# Designing a nanobody against a STAS domain-containing protein

The target is a STAS domain-containing protein from *Noviherbaspirillum*.

Target sequence: MFRPAFSLTVGNARAVLVAGLDAIARGQTDIDLSGLATVDSAAVATMVSWQRAARSAGKTLTFTGVAPNLHSLIELYGAADLLQVDAHHGHHRAELAGHPQH

Starting nanobody, numbered sequentially along the chain: QVQLVESGGGLVQAGDSLRLACAASGITSDIFFMGWFRQAPGKEREYIARILWGAGITYYADSVKGRYTISRDNAKNTAYLQMNSLKPEDTANYYCAAKNTDNFSPSPDSYDYWGQGTQVTVSS

Co-folded model of the target and the binder:
């Protein structure tokens, strides 16, 4: 499983992009982003590039562990459909019995 | 502009474990990969493992996969090689290396900075 850690930002995005492309070429279809502490818009661009590469090879990637701030960036840049990231998937997807706290 | 110092080598018996460390100093922010290589007498330098420095992604040669683990310490500019289930054929001089170019080749020729090596000897 391909799991980048620490950061995915403009400063290292090319390196992380290349690493993920290698993993995809080796047959990985699952990318775990739960280890990333720091992201910026370069993370979205990297994910788009990964998914396009996978699709060119007849595959589709699953992205897991997408933190709320990265999810917000994905929505901001209109990439949710391409990346197949569930808009209401959640760090918080509870069975609410309509119920809050009293 | 990067200096590498290995430590942790020694004489051990077959089946033992050993942990090597590689301390990096100098301009370490530019490191792309840190890697471990080994060279037995009369043989070419062999790629063992490498870690993509900024993101912690690890790669292994097939010959050591499942027995060796490369890691890095976030608070230190230090890479580690944990070697388990050592065999006599693992006897070699072990070198830490670094490159600051975005080159994915595992070849020793792609690495710019090298430590002096640390000897690991595994007796039967």
């Amino acid at each position: 499983m391909f799991r980048p850690a620490f950061s995915l930002t403009v400063g290292n995005a090319r390196a992380v992009l290349v690493a993920g492309l290698d993993a995809i070429a080796r047959g990985q279809t699952d990318i775990d982003l739960s280890g990333l502490a720091t992201v910026d818009s370069a993370a979205v661009a990297t994910m788009v590039s990964w998914q396009r590469a996978a699709r060119s090879a007849g595959k589709t990637l699953t992205f897991t562990g997408v933190a709320p701030n990265l999810h917000s960036l994905i929505e901001l840049y209109g990439a949710a459909d391409l990346l197949q990231v569930d808009a209401h998937h959640g760090h918080h997807r509870a069975e609410l019995a309509g119920h809050p706290q009293h | 502009q990067v200096q590498l110092v290995e430590s942790g080598g020694g004489l051990v018996q077959a089946g033992d474990s050993l942990r090597l460390a590689c301390a990096a100093s100098g301009i370490t922010s530019d490191i792309f990969f840190m890697g471990w290589f080994r060279q037995a007498p009369g043989k070419e330098r062999e790629y063992i493992a490498r870690i993509l420095w900024g993101a912690g992604i690890t790669y292994y040669a097939d010959s050591v996969k499942g027995r060796y683990t490369i890691s890095r310490d976030n608070a230190k500019n230090t890479a580690y090689l944990q070697m388990n289930s050592l065999k006599p054929e693992d006897t070699a001089n072990y070198y830490c290396a670094a490159k600051n170019t975005d080159n994915f080749s595992p070849s020793p020729d792609s690495y710019d900075y090298w430590g002096q090596g640390t000897q690991v000897t595994v007796s039967s």

Everything reported here, structures and effects on binding alike, was computed by a structural model and is likely but unverified, since nothing was measured.

## CDR2 positions 55 and 57

The starting design served as the first current lead. The model could not place it on the target with confidence, so the contacts of its original residues were unknown. The first variant carried A55V + I57Y, both in CDR2: a small side chain became a larger branched one, and an aliphatic one became a polar-edged aromatic. Under A55V + I57Y, the affinity of this binder was predicted to move downward. The lead stayed unchanged. The new residues had no confident placement either, so the contacts offered no explanation, and the two effects could not be separated.

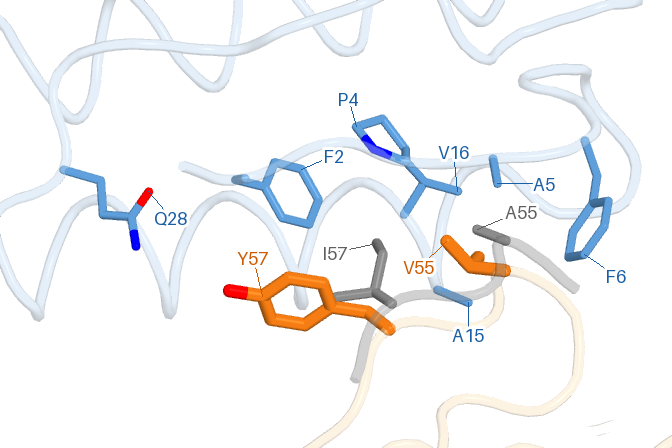
Close-up of A55V + I57Y, with the old side chains in gray, the new ones in orange and target residues F2, P4, A5, F6, A15, V16 and Q28 in blue. In every panel, a dashed line is a polar contact in that particular model; the discussion ignores those that don't recur across predictions.

## CDR3 positions 102 to 104

The next variant was D102P, in CDR3. The aspartate's partners on the target were still unresolved. Probably, D102P left the binder binding the target less tightly, and the starting design remained the current lead. No reliable contacts emerged for P102. The loss of a negative charge was one possible reason, though no modelled contact could support it at this stage.

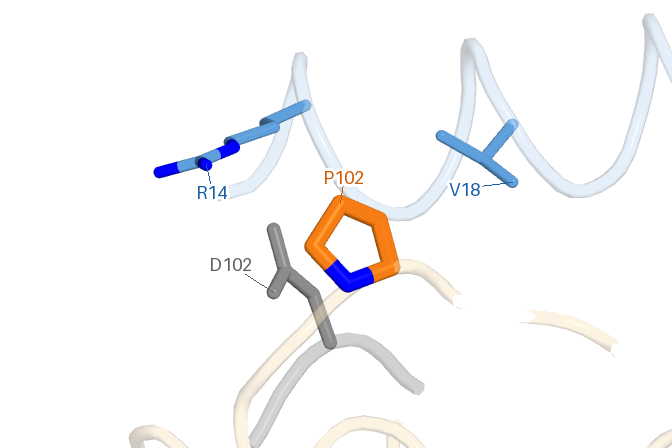
Close-up of D102P, with target residues R14 and V18.

D102Q + F104I followed, again in CDR3. The first mutation replaced an acid with a neutral amide, the second an aromatic ring with a smaller aliphatic chain. It seems that D102Q + F104I, when placed in the current lead, was unfavorable to predicted binding, and it was not carried forward. Neither new residue was confidently placed. Lost charge and lost aromatic surface were both plausible causes, but the pair could not tell them apart.

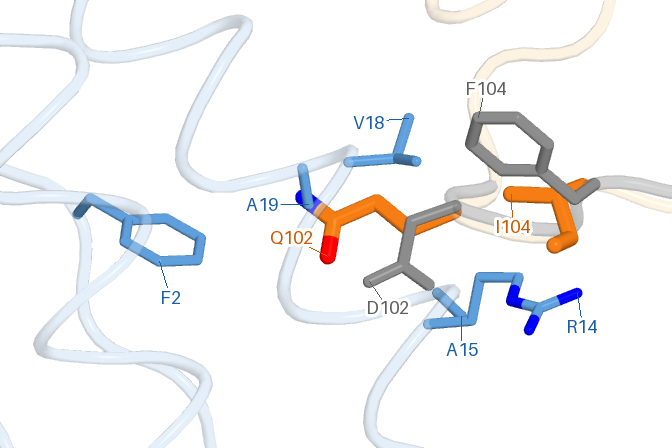
Close-up of D102Q + F104I, with the old binder laid onto the new pose and target residues F2, R14, A15, V18 and A19.

Between those two positions lay N103, whose contacts were equally uncertain. The variant N103P swapped its polar amide for proline. Taken on its own, N103P appeared to disfavor binding in the prediction, so the current lead was kept. With no dependable pose before or after, the contacts did not account for the drop.

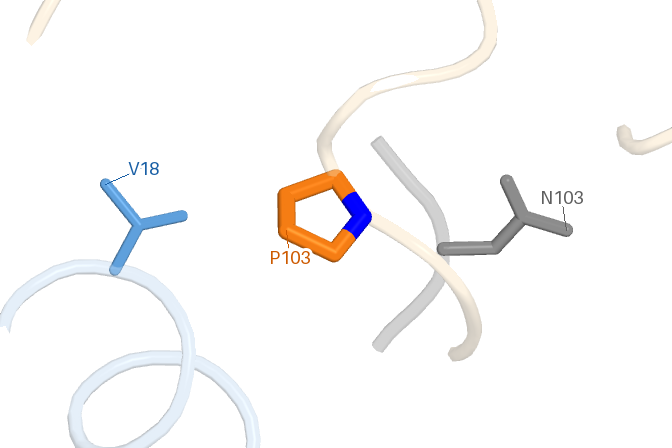
Close-up of N103P, with the old binder laid onto the new pose and target residue V18.

## CDR2 positions 52 to 59

Back in CDR2, the next variant combined A55M + Y59R, a longer apolar side chain with a positive charge in place of an aromatic. The original pair had no confidently modelled contacts. Consider A55M + Y59R: relative to the current lead, the predicted affinity of this binder for the target was lowered. The starting design was retained. The new side chains were not reliably placed, and nothing showed which mutation mattered.

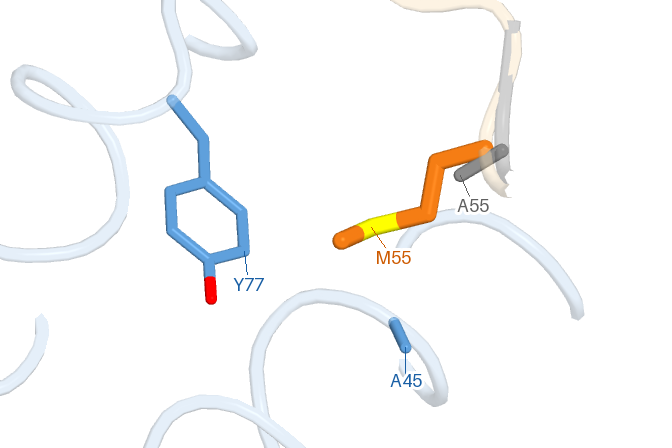
Close-up of A55M, with the old binder laid onto the new pose and target residues A45 and Y77.

L52I + G56N also fell in CDR2. One mutation exchanged two aliphatic side chains of equal size; the other gave a bare glycine a polar side chain. Neither original residue had a trustworthy contact. Record for L52I + G56N. Predicted outcome: gain of affinity. This variant became the current lead. I52 now rested against the target's A19, and N56 lay against its F6. A likely contribution was the new side chain at 56, which gave F6 a surface that glycine lacked, but the two mutations were never tested apart.

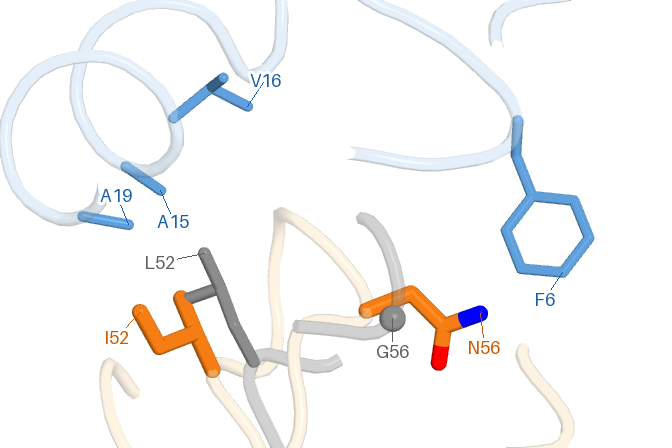
Close-up of L52I + G56N, with target residues F6, A15, V16 and A19.

The next variant, I52R, revisited that residue, replacing the aliphatic side chain against A19 with a long, charged one. Under I52R, the affinity of this binder was predicted to move sharply downward, and the lead kept I52. R52 had no confident placement. The probable reason was that a bulky positive charge suited the small, apolar A19 poorly.

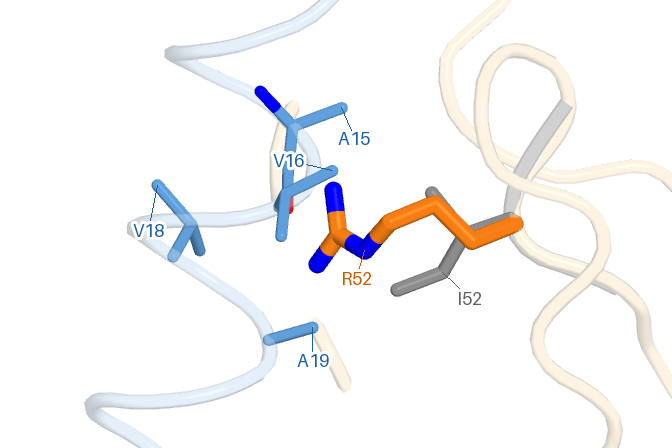
Close-up of I52R, with the variant laid onto the earlier design's pose and target residues A15, V16, V18 and A19.

Position 57 was changed next, by I57P. In the current lead, I57 nestled against F2 and P4 of the target. Probably, I57P left the binder binding the target much less tightly, and it was set aside. P57 lost any reliable placement. Proline's smaller side chain probably offered less apolar surface to F2 and P4.

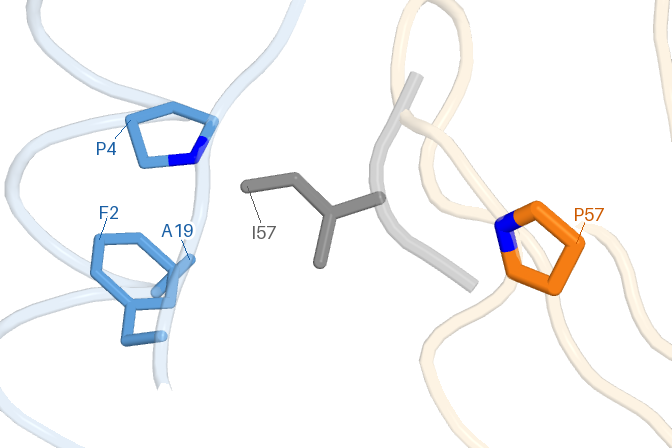
Close-up of I57P, with the variant laid onto the earlier design's pose and target residues F2, P4 and A19.

## The acid at CDR3 position 102

With the pose now resolved, D102 could be seen forming a salt bridge with the target's R14 while also lying against V18. D102N kept nearly the same size but removed the charge. It seems that D102N, when placed in the current lead, was strongly unfavorable to predicted binding. The lead was unchanged, and N102 had no confident contacts. The likely reason was the lost charge, since a neutral amide cannot form a salt bridge with R14.

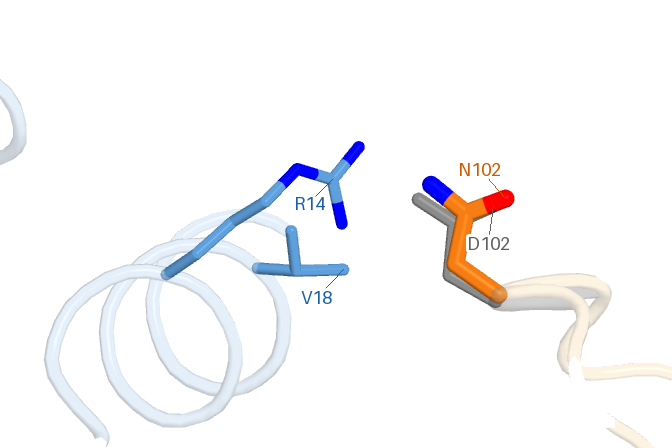
Close-up of D102N, with the variant laid onto the earlier design's pose and target residues R14 and V18.

D102G went further, removing the side chain that met R14 and V18 altogether. Taken on its own, D102G appeared to disfavor binding heavily in the prediction, and D102 stayed in the lead. G102 was not placed with confidence. Glycine has neither a charge for R14 nor a side chain to cover V18, which fits the result.

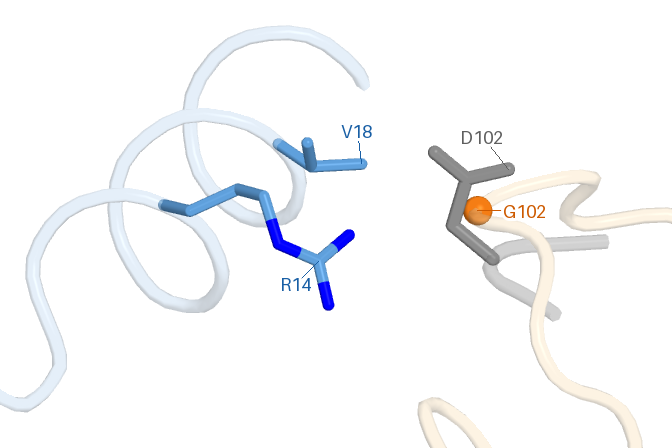
Close-up of D102G, with target residues R14 and V18.

## The edge of CDR2 at position 54

G54, in CDR2, made only marginal contact with the target's N12 and A15. The variant G54K placed a long, positively charged side chain there. Consider G54K: relative to the current lead, the predicted affinity of this binder for the target was raised, and K54 was carried forward. Its contacts with N12 and A15 remained just as slight, so they did not explain the gain.

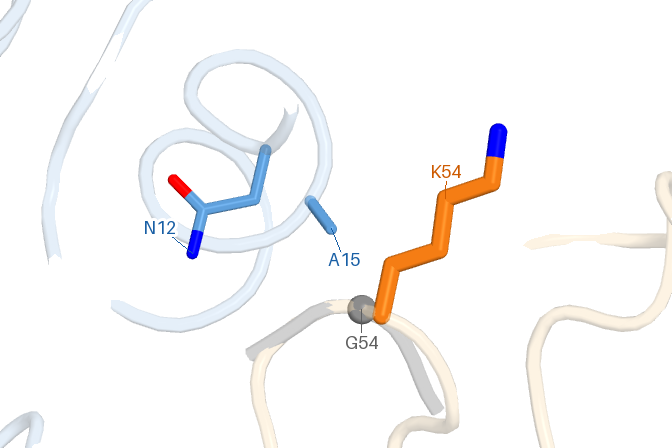
Close-up of G54K, with target residues N12 and A15.

## CDR3 and its neighbors

F104I was then tried alone. In the current lead, F104 covered V18, A19 and D22 on the target. Record for F104I. Predicted outcome: loss of affinity. The phenylalanine was kept. I104 still met D22 but no longer reached V18 or A19. Elsewhere, I52 gained contact with A15 and I57 with A19, evidently without making up the difference. The smaller, non-aromatic side chain probably covered too little of this apolar surface.

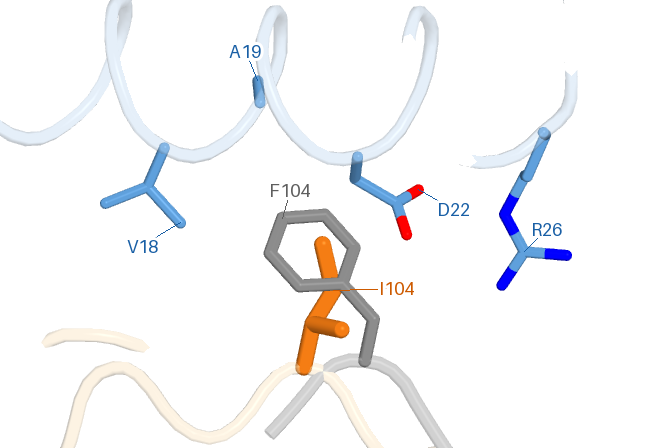
Close-up of F104I, with target residues V18, A19, D22 and R26.

Y59F + D102Q joined a CDR2 mutation to a CDR3 one. Y59 had grazed A19, while D102 held its salt bridge with R14 and its contact with V18. Under Y59F + D102Q, the affinity of this binder was predicted to move far downward, leaving the lead as it was. Neither new residue was confidently placed. Losing the charge opposite R14 was a likely factor, in line with D102N, but the share of Y59F remained unknown.

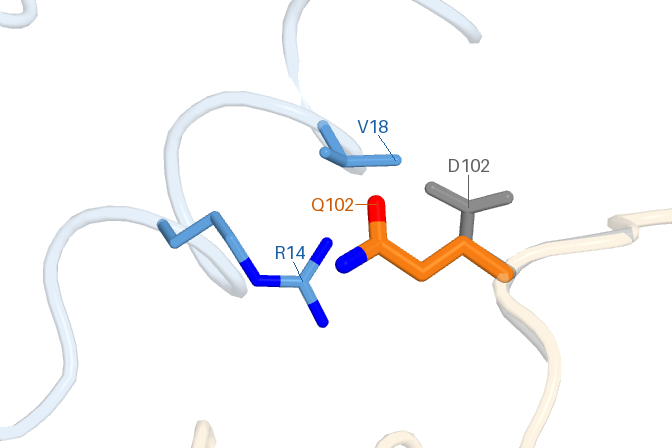
Close-up of D102Q, with the variant laid onto the earlier design's pose and target residues R14 and V18.

D102E kept the negative charge facing R14 and V18 and lengthened the side chain. Probably, D102E left the binder binding the target more tightly, and E102 entered the current lead. The salt bridge with R14 and the contact with V18 both persisted. The longer acid may have suited R14 better, though the contacts themselves looked the same.

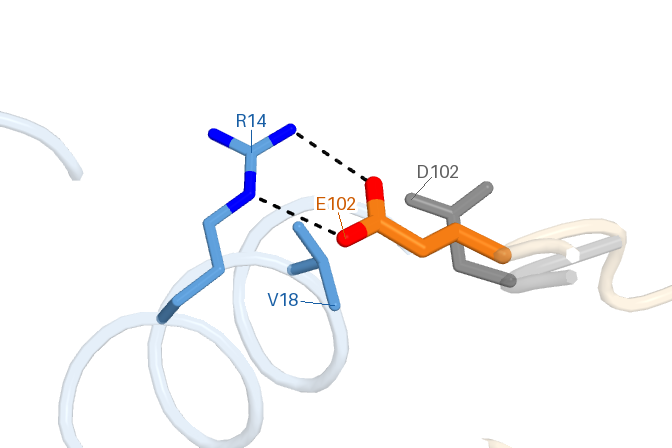
Close-up of D102E, with target residues R14 and V18.

M34L lay in CDR1, where M34 had no lasting contact with the target. Both side chains are apolar and similar in size. It seems that M34L, when placed in the current lead, was favorable to predicted binding, and L34 was adopted. It too made no lasting contact with the target. Any benefit was presumably indirect, and the contacts did not reveal its source.

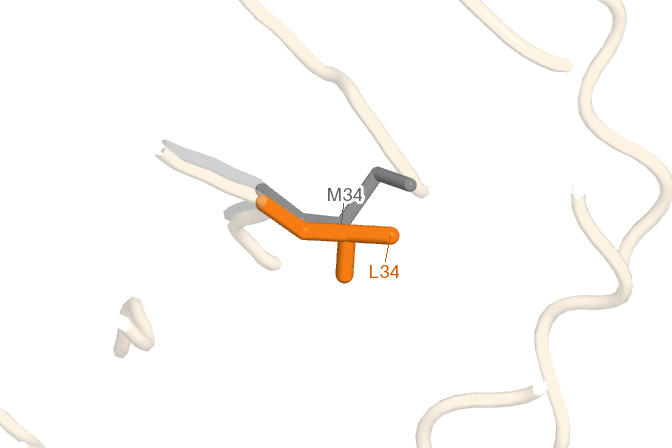
Close-up of M34L, where no target residue is close enough to be drawn.

I57W + N103D paired a much larger aromatic in CDR2 with a new negative charge in CDR3. I57 touched F2, while N103 had no steady partner. Taken together, I57W + N103D appeared to disfavor binding in the prediction, and the lead stood. W57 reached F2, R3 and A19, A55 gained V16, and Y59 gained a hydrogen bond and further contact with D22. In exchange, E102 lost its contact with V18 and F104 its contact with A19. D103 still had no steady contact. Those CDR3 losses may have outweighed the gains, but the pair was not separated.

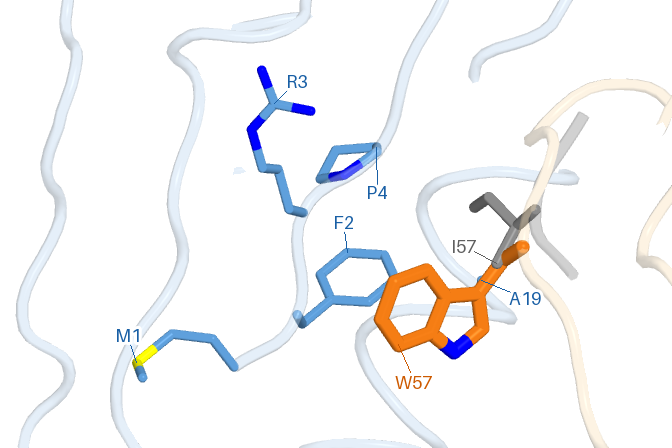
Close-up of I57W, with target residues M1, F2, R3, P4 and A19.

## The final design

The best design overall was therefore the lead carrying M34L + L52I + G54K + G56N + D102E. It was predicted to bind far better than the starting nanobody, through an interface modelled with moderate confidence.

Final sequence: QVQLVESGGGLVQAGDSLRLACAASGITSDIFFLGWFRQAPGKEREYIARIIWKANITYYADSVKGRYTISRDNAKNTAYLQMNSLKPEDTANYYCAAKNTENFSPSPDSYDYWGQGTQVTVSS

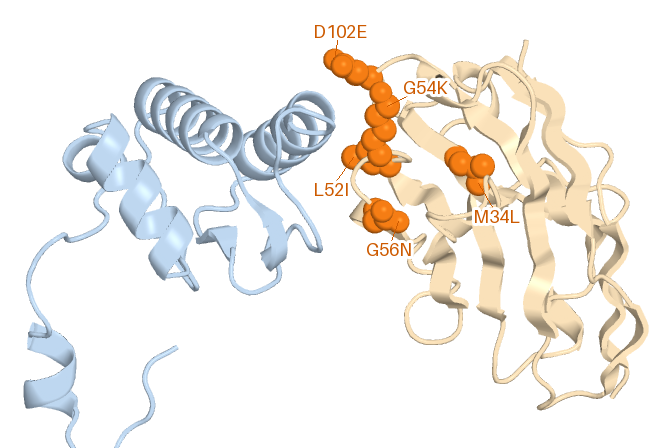
The whole final complex, with the target in pale blue, the binder in pale orange and the side chains that differ from the start as orange spheres.

## What this target wants from a binder

The predictions favor a binder that pairs an acid with R14 and covers the apolar surface around it. Position 102 gave the clearest lesson: aspartate worked, glutamate was predicted to work better, and every variant without the negative charge fell back. Position 104 favored phenylalanine over V18, A19 and D22; isoleucine lost ground alone as well as in a pair.

In CDR2, position 52 favored an aliphatic side chain against A19, and arginine there was to be avoided. Isoleucine was best at 57, beside F2: proline was far worse alone, while tyrosine and tryptophan did worse only in pairs. Asparagine at 56 met F6, but its gain came together with L52I. Lysine at 54 and leucine at 34 were favored without a contact to explain why.

Proline at 103 was disfavored. Changes at 55 and 59 never helped, but were tested only in combination. Two contacts of the final design went untested: F32, in CDR1, lay against A15 and V18, while R50, in CDR2, sat near the like-charged R26, a possible weak point.